# Side-chain swaps in a minibinder for a Spirosoma plasmid stabilization protein

The surface in question combines two helices with a β-strand and the loop leading into it, and mixes hydrophobic side chains with polar and charged ones. It belongs to a plasmid stabilization protein from Spirosoma, possibly a single domain of it, and the binder is an 80-residue miniprotein.

Target: MTVNNWELLYSDNFLEELAAIQQYVSQFSSVRARKLTSGIMSFTVNKIPLNPHAYVEYTIMKTPDAIYRRALYKHDYAIVYKIQMDSLLFLDVYHTSRNKDV

Starting binder: DVIAISGRDADGRPVPASRPPGLFEALFLRIFELRKAGRLAEAEEAREALERFYSRLREALGDQLEREYRAARREFEARQ

Predicted starting complex, target first:
Amino acid sequence: MTVNNWELLYSDNFLEELAAIQQYVSQFSSVRARKLTSGIMSFTVNKIPLNPHAYVEYTIMKTPDAIYRRALYKHDYAIVYKIQMDSLLFLDVYHTSRNKDV
Amino acid sequence: DVIAISGRDADGRPVPASRPPGLFEALFLRIFELRKAGRLAEAEEAREALERFYSRLREALGDQLEREYRAARREFEARQ
Repeated sequence: MTVNNWELLYSDNFLEELAAIQQYVSQFSSVRARKLTSGIMSFTVNKIPLNPHAYVEYTIMKTPDAIYRRALYKHDYAIVYKIQMDSLLFLDVYHTSRNKDV
Repeated sequence: DVIAISGRDADGRPVPASRPPGLFEALFLRIFELRKAGRLAEAEEAREALERFYSRLREALGDQLEREYRAARREFEARQ
């Protein structure tokens, strides 16, 4: 799928982590879980592709060209993606309160 | 390929909406705009790509986005 001249690619890990987040949140509120899932996906489709280089480097996977990025959705969820020549590859999503220095 | 928008800047150019469209709403809007411009082959390619994209999401996430997808699709079909 192409948005703003970027092909958007989603790794199995990204989708599995998103599903895990959704399942965890749904134990407390199905409405919040659906809104969260939709909001994260919309952020990857409608916002990140507008300027993918505007987000900070994902320093756990540091490279000379800083192609791994970490974007925050509403301060609470980090989305990790790789900038490729004509595509964005979404690699991971996690709740920031659960991330340690890994 | 601009998904877009409810306002304009001081120069009259579109800016991202203060309330951006929902995920599927924006994708269907792009298809609608291509059809309105007479770019029918591109509109059909975009529609097929959206269907494949939603199919992938449903495989991974189950029915979590089904209500939003169907609402957006219904609104799109009503505009035709």

All structures and binding outcomes here are computed, and none is measured. Each mutant is made from, and compared with, the baseline, meaning the best design so far. The first baseline has no reliably modelled position on the target.

## Asparagine in place of Leu57

This swap in the binder's second helix lowers predicted affinity. Neither version docks convincingly, so contacts cannot explain the drop. Leu57 stays.

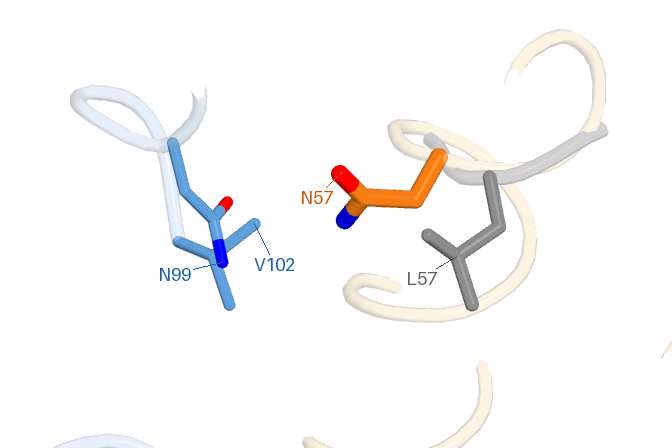
Asparagine (orange) in place of Leu57 (gray, overlaid on the new pose), with target residues Asn99 and Val102 (blue). Each close-up shows one of several predicted models, with close polar atoms joined by dashes; a bond that most other predictions lack is treated as absent in the text.

## Tryptophan in place of Leu61

A bulky ring further along that helix also makes a poorer predicted binder. Again there is no dependable interface to inspect, and the leucine is kept.

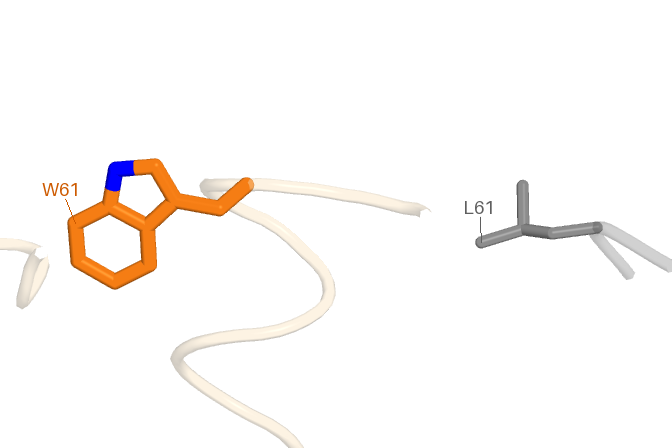
Tryptophan in place of the overlaid Leu61, with no target residue close enough to draw.

## Glutamine in place of Gly22, histidine in place of Glu68

Predicted binding is reduced by these swaps, one in a binder loop and one in the third helix. Docking remains uncertain, so the cause is unclear, and both are dropped.

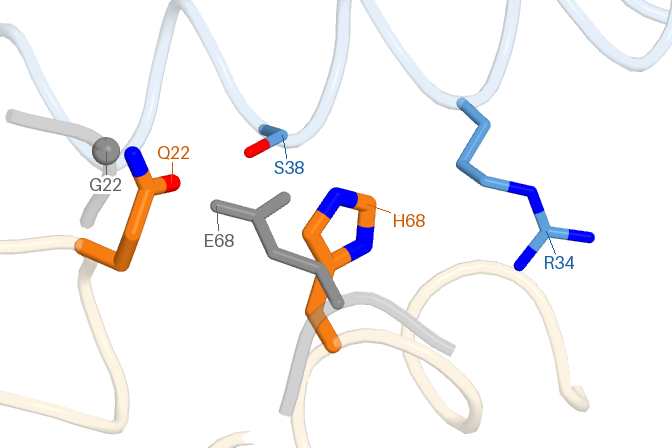
Glutamine in place of Gly22 and histidine in place of Glu68, with target Arg34 and Ser38.

## Proline in place of Leu23

With this swap in the binder's loop, predicted affinity rises sharply. A well-defined complex appears, with Pro23 resting against Met41 and Ser42 on a target helix. Proline restricts the backbone and offers a compact nonpolar ring, so it may hold the loop in a shape that fits this surface. The mutant becomes the baseline.

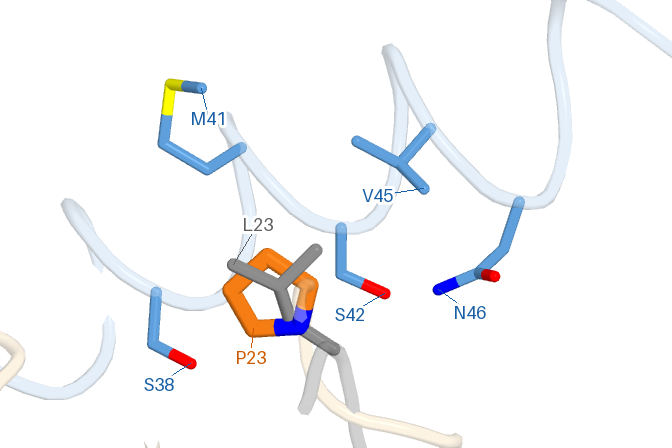
Proline in place of Leu23, with target Ser38, Met41, Ser42, Val45 and Asn46.

## Leucine in place of Ala26, threonine in place of Leu65

Predicted affinity falls steeply with this pair, and the binder no longer docks reliably. In the baseline, Ala26 in the first helix grazes target Asn46, while Leu65 in the third lies against target Thr37 and Ser38. Added bulk could crowd one site, or the shorter, polar threonine could underfill the other. Neither is retained.

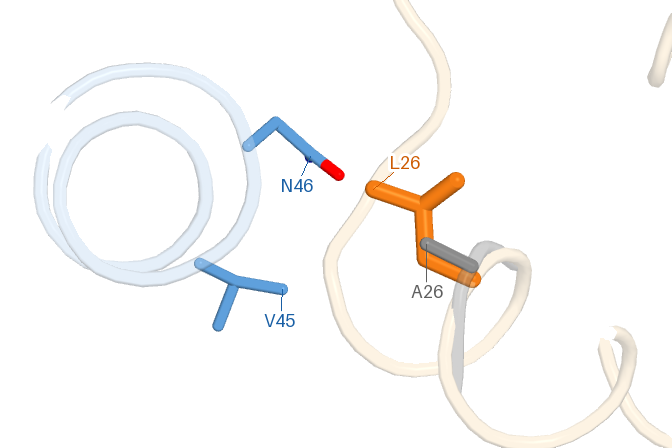
Leucine in place of Ala26, overlaid on the baseline pose, with target Val45 and Asn46.

## Valine in place of Arg30, lysine in place of Arg56

This mutant is a much poorer predicted binder and has no settled pose. The binder's Arg30 only brushes target Thr2. Its Arg56, in the second helix, forms a salt bridge with target Asp12, hydrogen-bonds to the backbone of Tyr10 and packs against Leu15. Lysine keeps the charge but may not reach both polar partners, although the valine could also contribute. Both arginines stay.

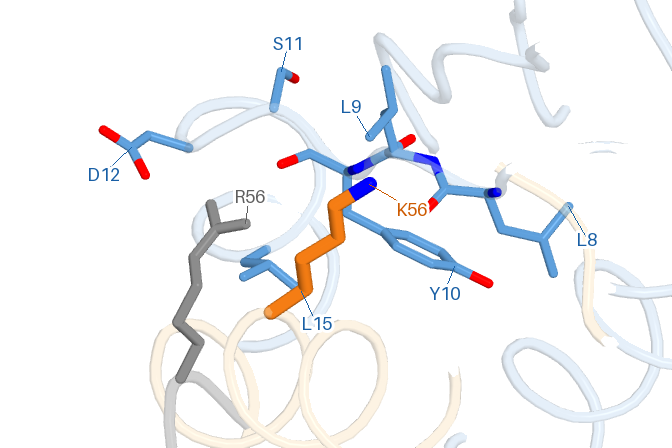
Lysine in place of Arg56, overlaid on the baseline pose, with target Tyr10, Asp12 and Leu15.

## Methionine in place of Arg56

Predicted affinity is far lower with this single swap, and the defined pose disappears. Methionine could still offer a nonpolar chain to target Leu15, but it cannot make the salt bridge to Asp12 or donate a hydrogen bond to the Tyr10 backbone. Arginine's charged head therefore seems important, and it is kept.

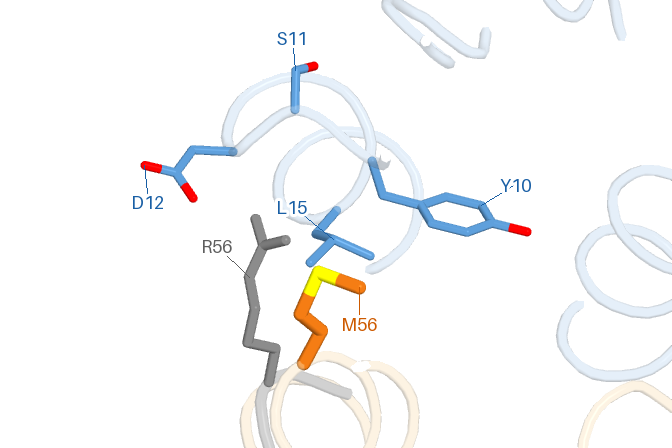
Methionine in place of Arg56, overlaid on the baseline pose, with target Tyr10, Ser11, Asp12 and Leu15.

## Leucine in place of Pro14, alanine in place of Gln64

Together these swaps improve predicted binding. Binder position 14, in a loop, has no steady target contact before or after. In the third helix, Gln64 lay against target Gln22, whereas Ala64 meets Thr37. The backbone of binder Leu61 gains a hydrogen bond to target Gln22, while binder Ala49 loses contact with target Met1. The smaller side chain may make room for that bond, but neither swap is tested alone. Both enter the baseline.

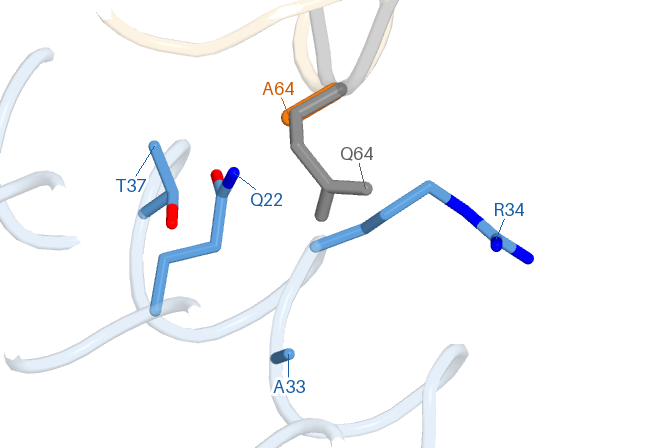
Alanine in place of Gln64, with target Gln22, Ala33, Arg34 and Thr37.

## Valine in place of Leu27, threonine in place of Leu57

Shortening these helical leucines greatly reduces predicted binding, and the binder shifts. Leu27 touched target Met1 and Val45, but valine reaches only Met1. Leu57 packed against target Met41, which threonine scarcely touches, and binder Leu61 comes away from target Thr37. Thinner hydrophobic packing is a plausible cause, and β-branched residues also suit helices less well. Both leucines remain.

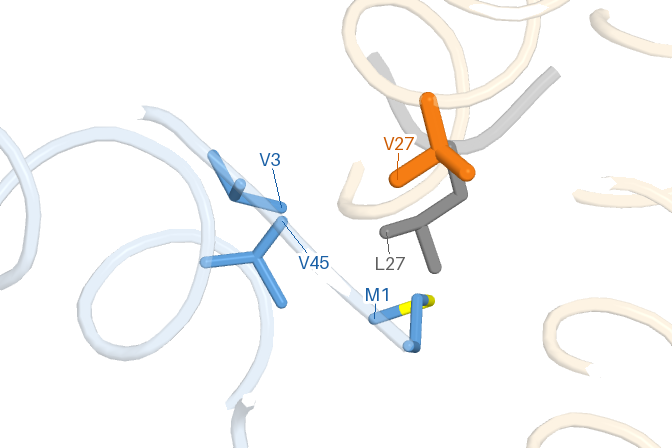
Valine in place of Leu27, with target Met1, Val3 and Val45.

## Serine in place of Ala60, tyrosine in place of Leu61

These neighbouring swaps in the second helix send predicted affinity far down and leave the docking unresolved. Ala60 lightly touches target Leu15 and Ala19, and Leu61 nestles against target Leu18, Ala19 and Thr37. An aromatic ring may be too large there, echoing the earlier tryptophan, but serine's hydroxyl could also be unwelcome beside these nonpolar groups. The baseline stands.

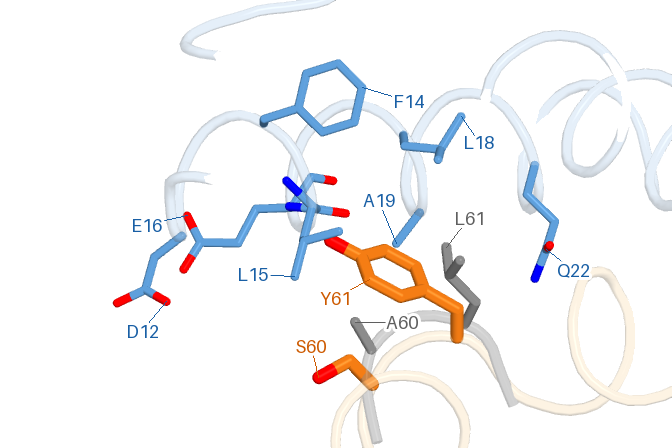
Serine in place of Ala60 and tyrosine in place of Leu61, overlaid on the baseline pose, with target Leu15, Leu18, Ala19 and Gln22.

## Valine in place of Ile5

Predicted binding is essentially unchanged by this trim in the binder's first strand. Ile5 touches target Leu50 and valine has no steady partner, so that contact seems to add little. The isoleucine stays.

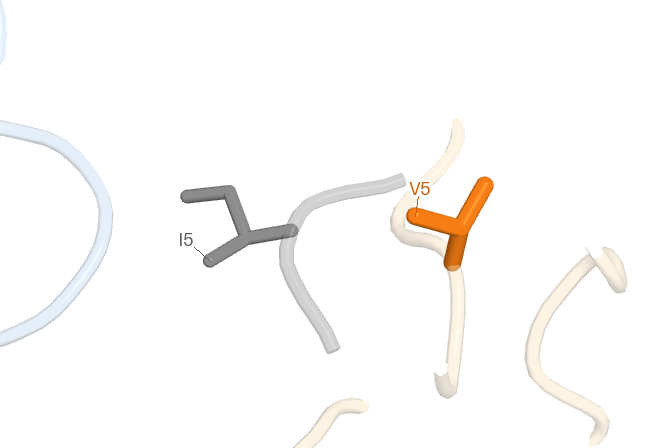
Valine in place of the overlaid Ile5, with no target residue close enough to draw.

## Threonine in place of Arg30, aspartate in place of Ala60

The result is a far poorer predicted binder with no reliable pose. Arg30 had rested on target Thr2, and Ala60 had skimmed target Leu15 and Ala19. A carboxylate could be costly against that nonpolar patch, though losing the arginine may matter too. Both swaps are discarded.

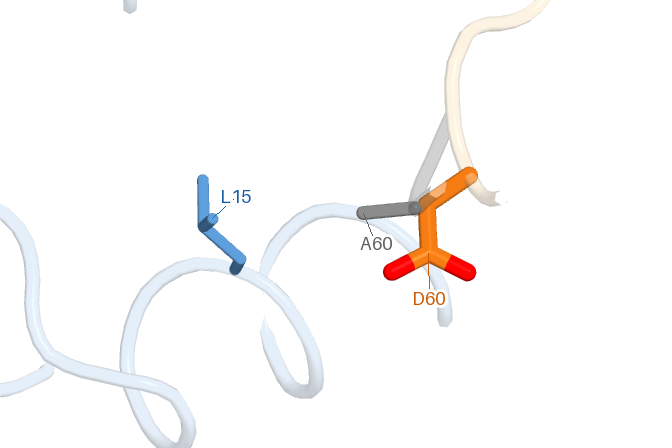
Aspartate in place of Ala60, overlaid on the baseline pose, with target Leu15.

## Arginine in place of Glu68

Reversing this charge in the binder's third helix lowers predicted affinity sharply, and the docking becomes uncertain. Glu68 hydrogen-bonds to target Ser38. Arginine is longer and cannot accept a bond from the serine hydroxyl as a carboxylate can, which may explain the loss. The swap is not kept.

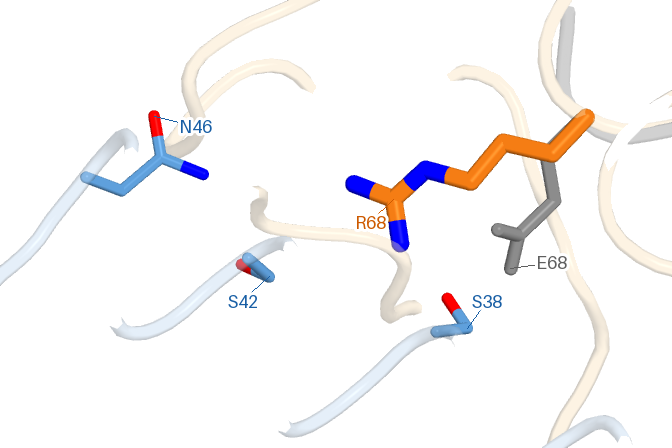
Arginine in place of Glu68, overlaid on the baseline pose, with target Ser38, Ser42 and Asn46.

## Tryptophan in place of Pro23, glutamine in place of Leu27

Predicted affinity drops heavily for this mutant, which has no settled pose. Tryptophan replaces the compact ring lying on target Met41 and Ser42, and glutamine brings a polar amide to where leucine met target Met1 and Val45. Either could be responsible, and neither is carried forward.

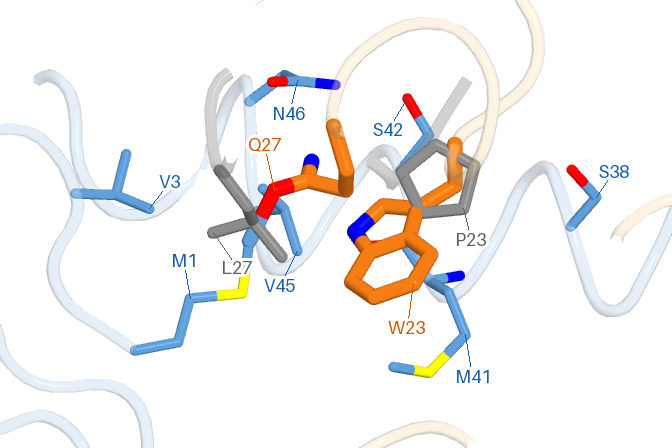
Tryptophan in place of Pro23 and glutamine in place of Leu27, with target Met1, Met41, Ser42 and Val45.

## Methionine in place of Arg30, leucine in place of Phe53

Here predicted binding is greatly reduced, and docking is again unreliable. Phe53, in the second helix, sits among target Met1, Tyr10 and Met41, a space leucine may fill poorly. Arg30 and its contact with target Thr2 are also lost, and since that residue never changes alone, its share is unknown. The baseline holds.

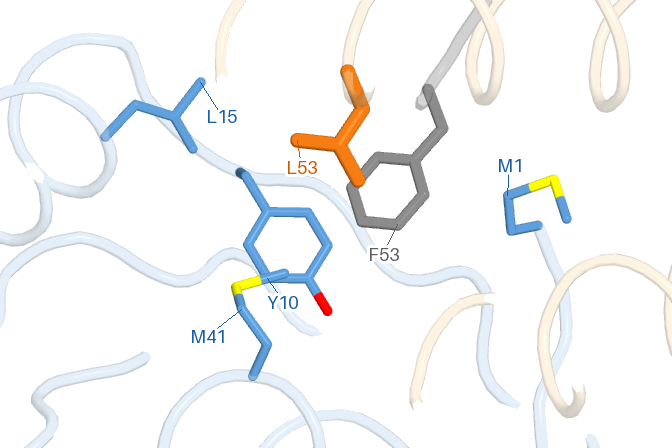
Leucine in place of Phe53, with target Met1, Tyr10, Leu15 and Met41.

## Asparagine in place of Gly7, aspartate in place of Glu68

Predicted affinity is higher with these swaps. Gly7, in a binder loop, had no steady contact, whereas Asn7 packs against target Leu8 and hydrogen-bonds to the backbone of Val45. Asp68 preserves the bond to target Ser38.

The binder also shifts. Its Asp1 and Ile3 make backbone hydrogen bonds with target Asp12 and Tyr10, as in β-sheet pairing, although this brings two acidic side chains close together. Binder Leu27 and Phe53 leave target Met1, and Arg56 gives up its bond to the Tyr10 backbone. The new pairing may outweigh those losses, but the gain cannot be assigned to one swap. Both are kept.

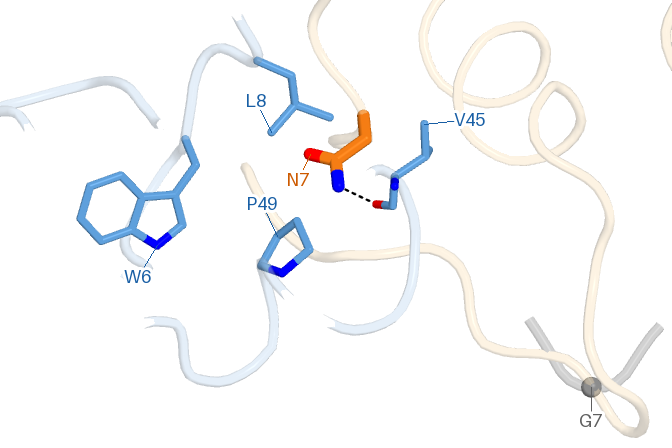
Asparagine in place of the overlaid Gly7, with target Trp6, Leu8, Val45 and Pro49.

## The final design

That last mutant is the best overall, with a confidently modelled interface and far higher predicted affinity than the start. It carries Asn7, Leu14, Pro23, Ala64 and Asp68.

Final binder: DVIAISNRDADGRLVPASRPPGPFEALFLRIFELRKAGRLAEAEEAREALERFYSRLREALGDALERDYRAARREFEARQ

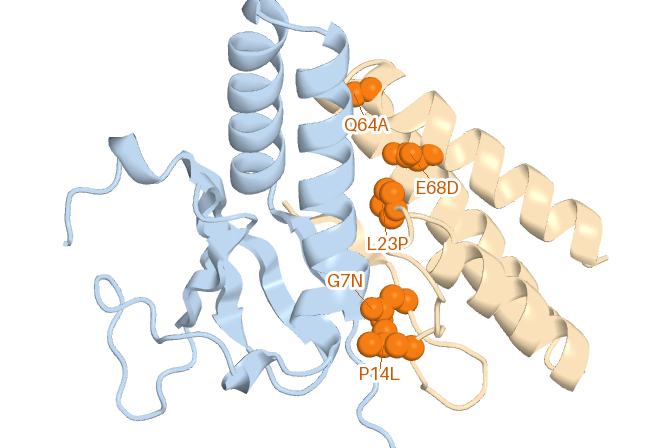
The final complex, with the target pale blue, the binder pale orange and the changed side chains as orange spheres.

## What this target wants

The predictions favor a binder that pairs with the target's strand while covering its helices. In the final model, the backbones of binder Asp1, Ile3 and Ile5 bond to target Asp12, Tyr10 and Leu8. Asn7 adds a polar link beside them, and Leu14 now lies on target Pro49 and Leu50.

Single swaps give the clearest preferences: proline at binder position 23 against target Met41 and Ser42, and arginine at 56 facing target Asp12. At 68, either acidic residue reaches target Ser38, while arginine fares badly.

Mostly paired swaps suggest the rest: phenylalanine at 53 against target Tyr10, leucines at 57, 61 and 65 over target Met41, Leu18, Ala19 and Thr37, and small alanines at 60 and 64. The predictions argue against shortening those hydrophobic side chains, putting aromatic bulk at 23 or 61, or bringing polar groups to 57 or 60.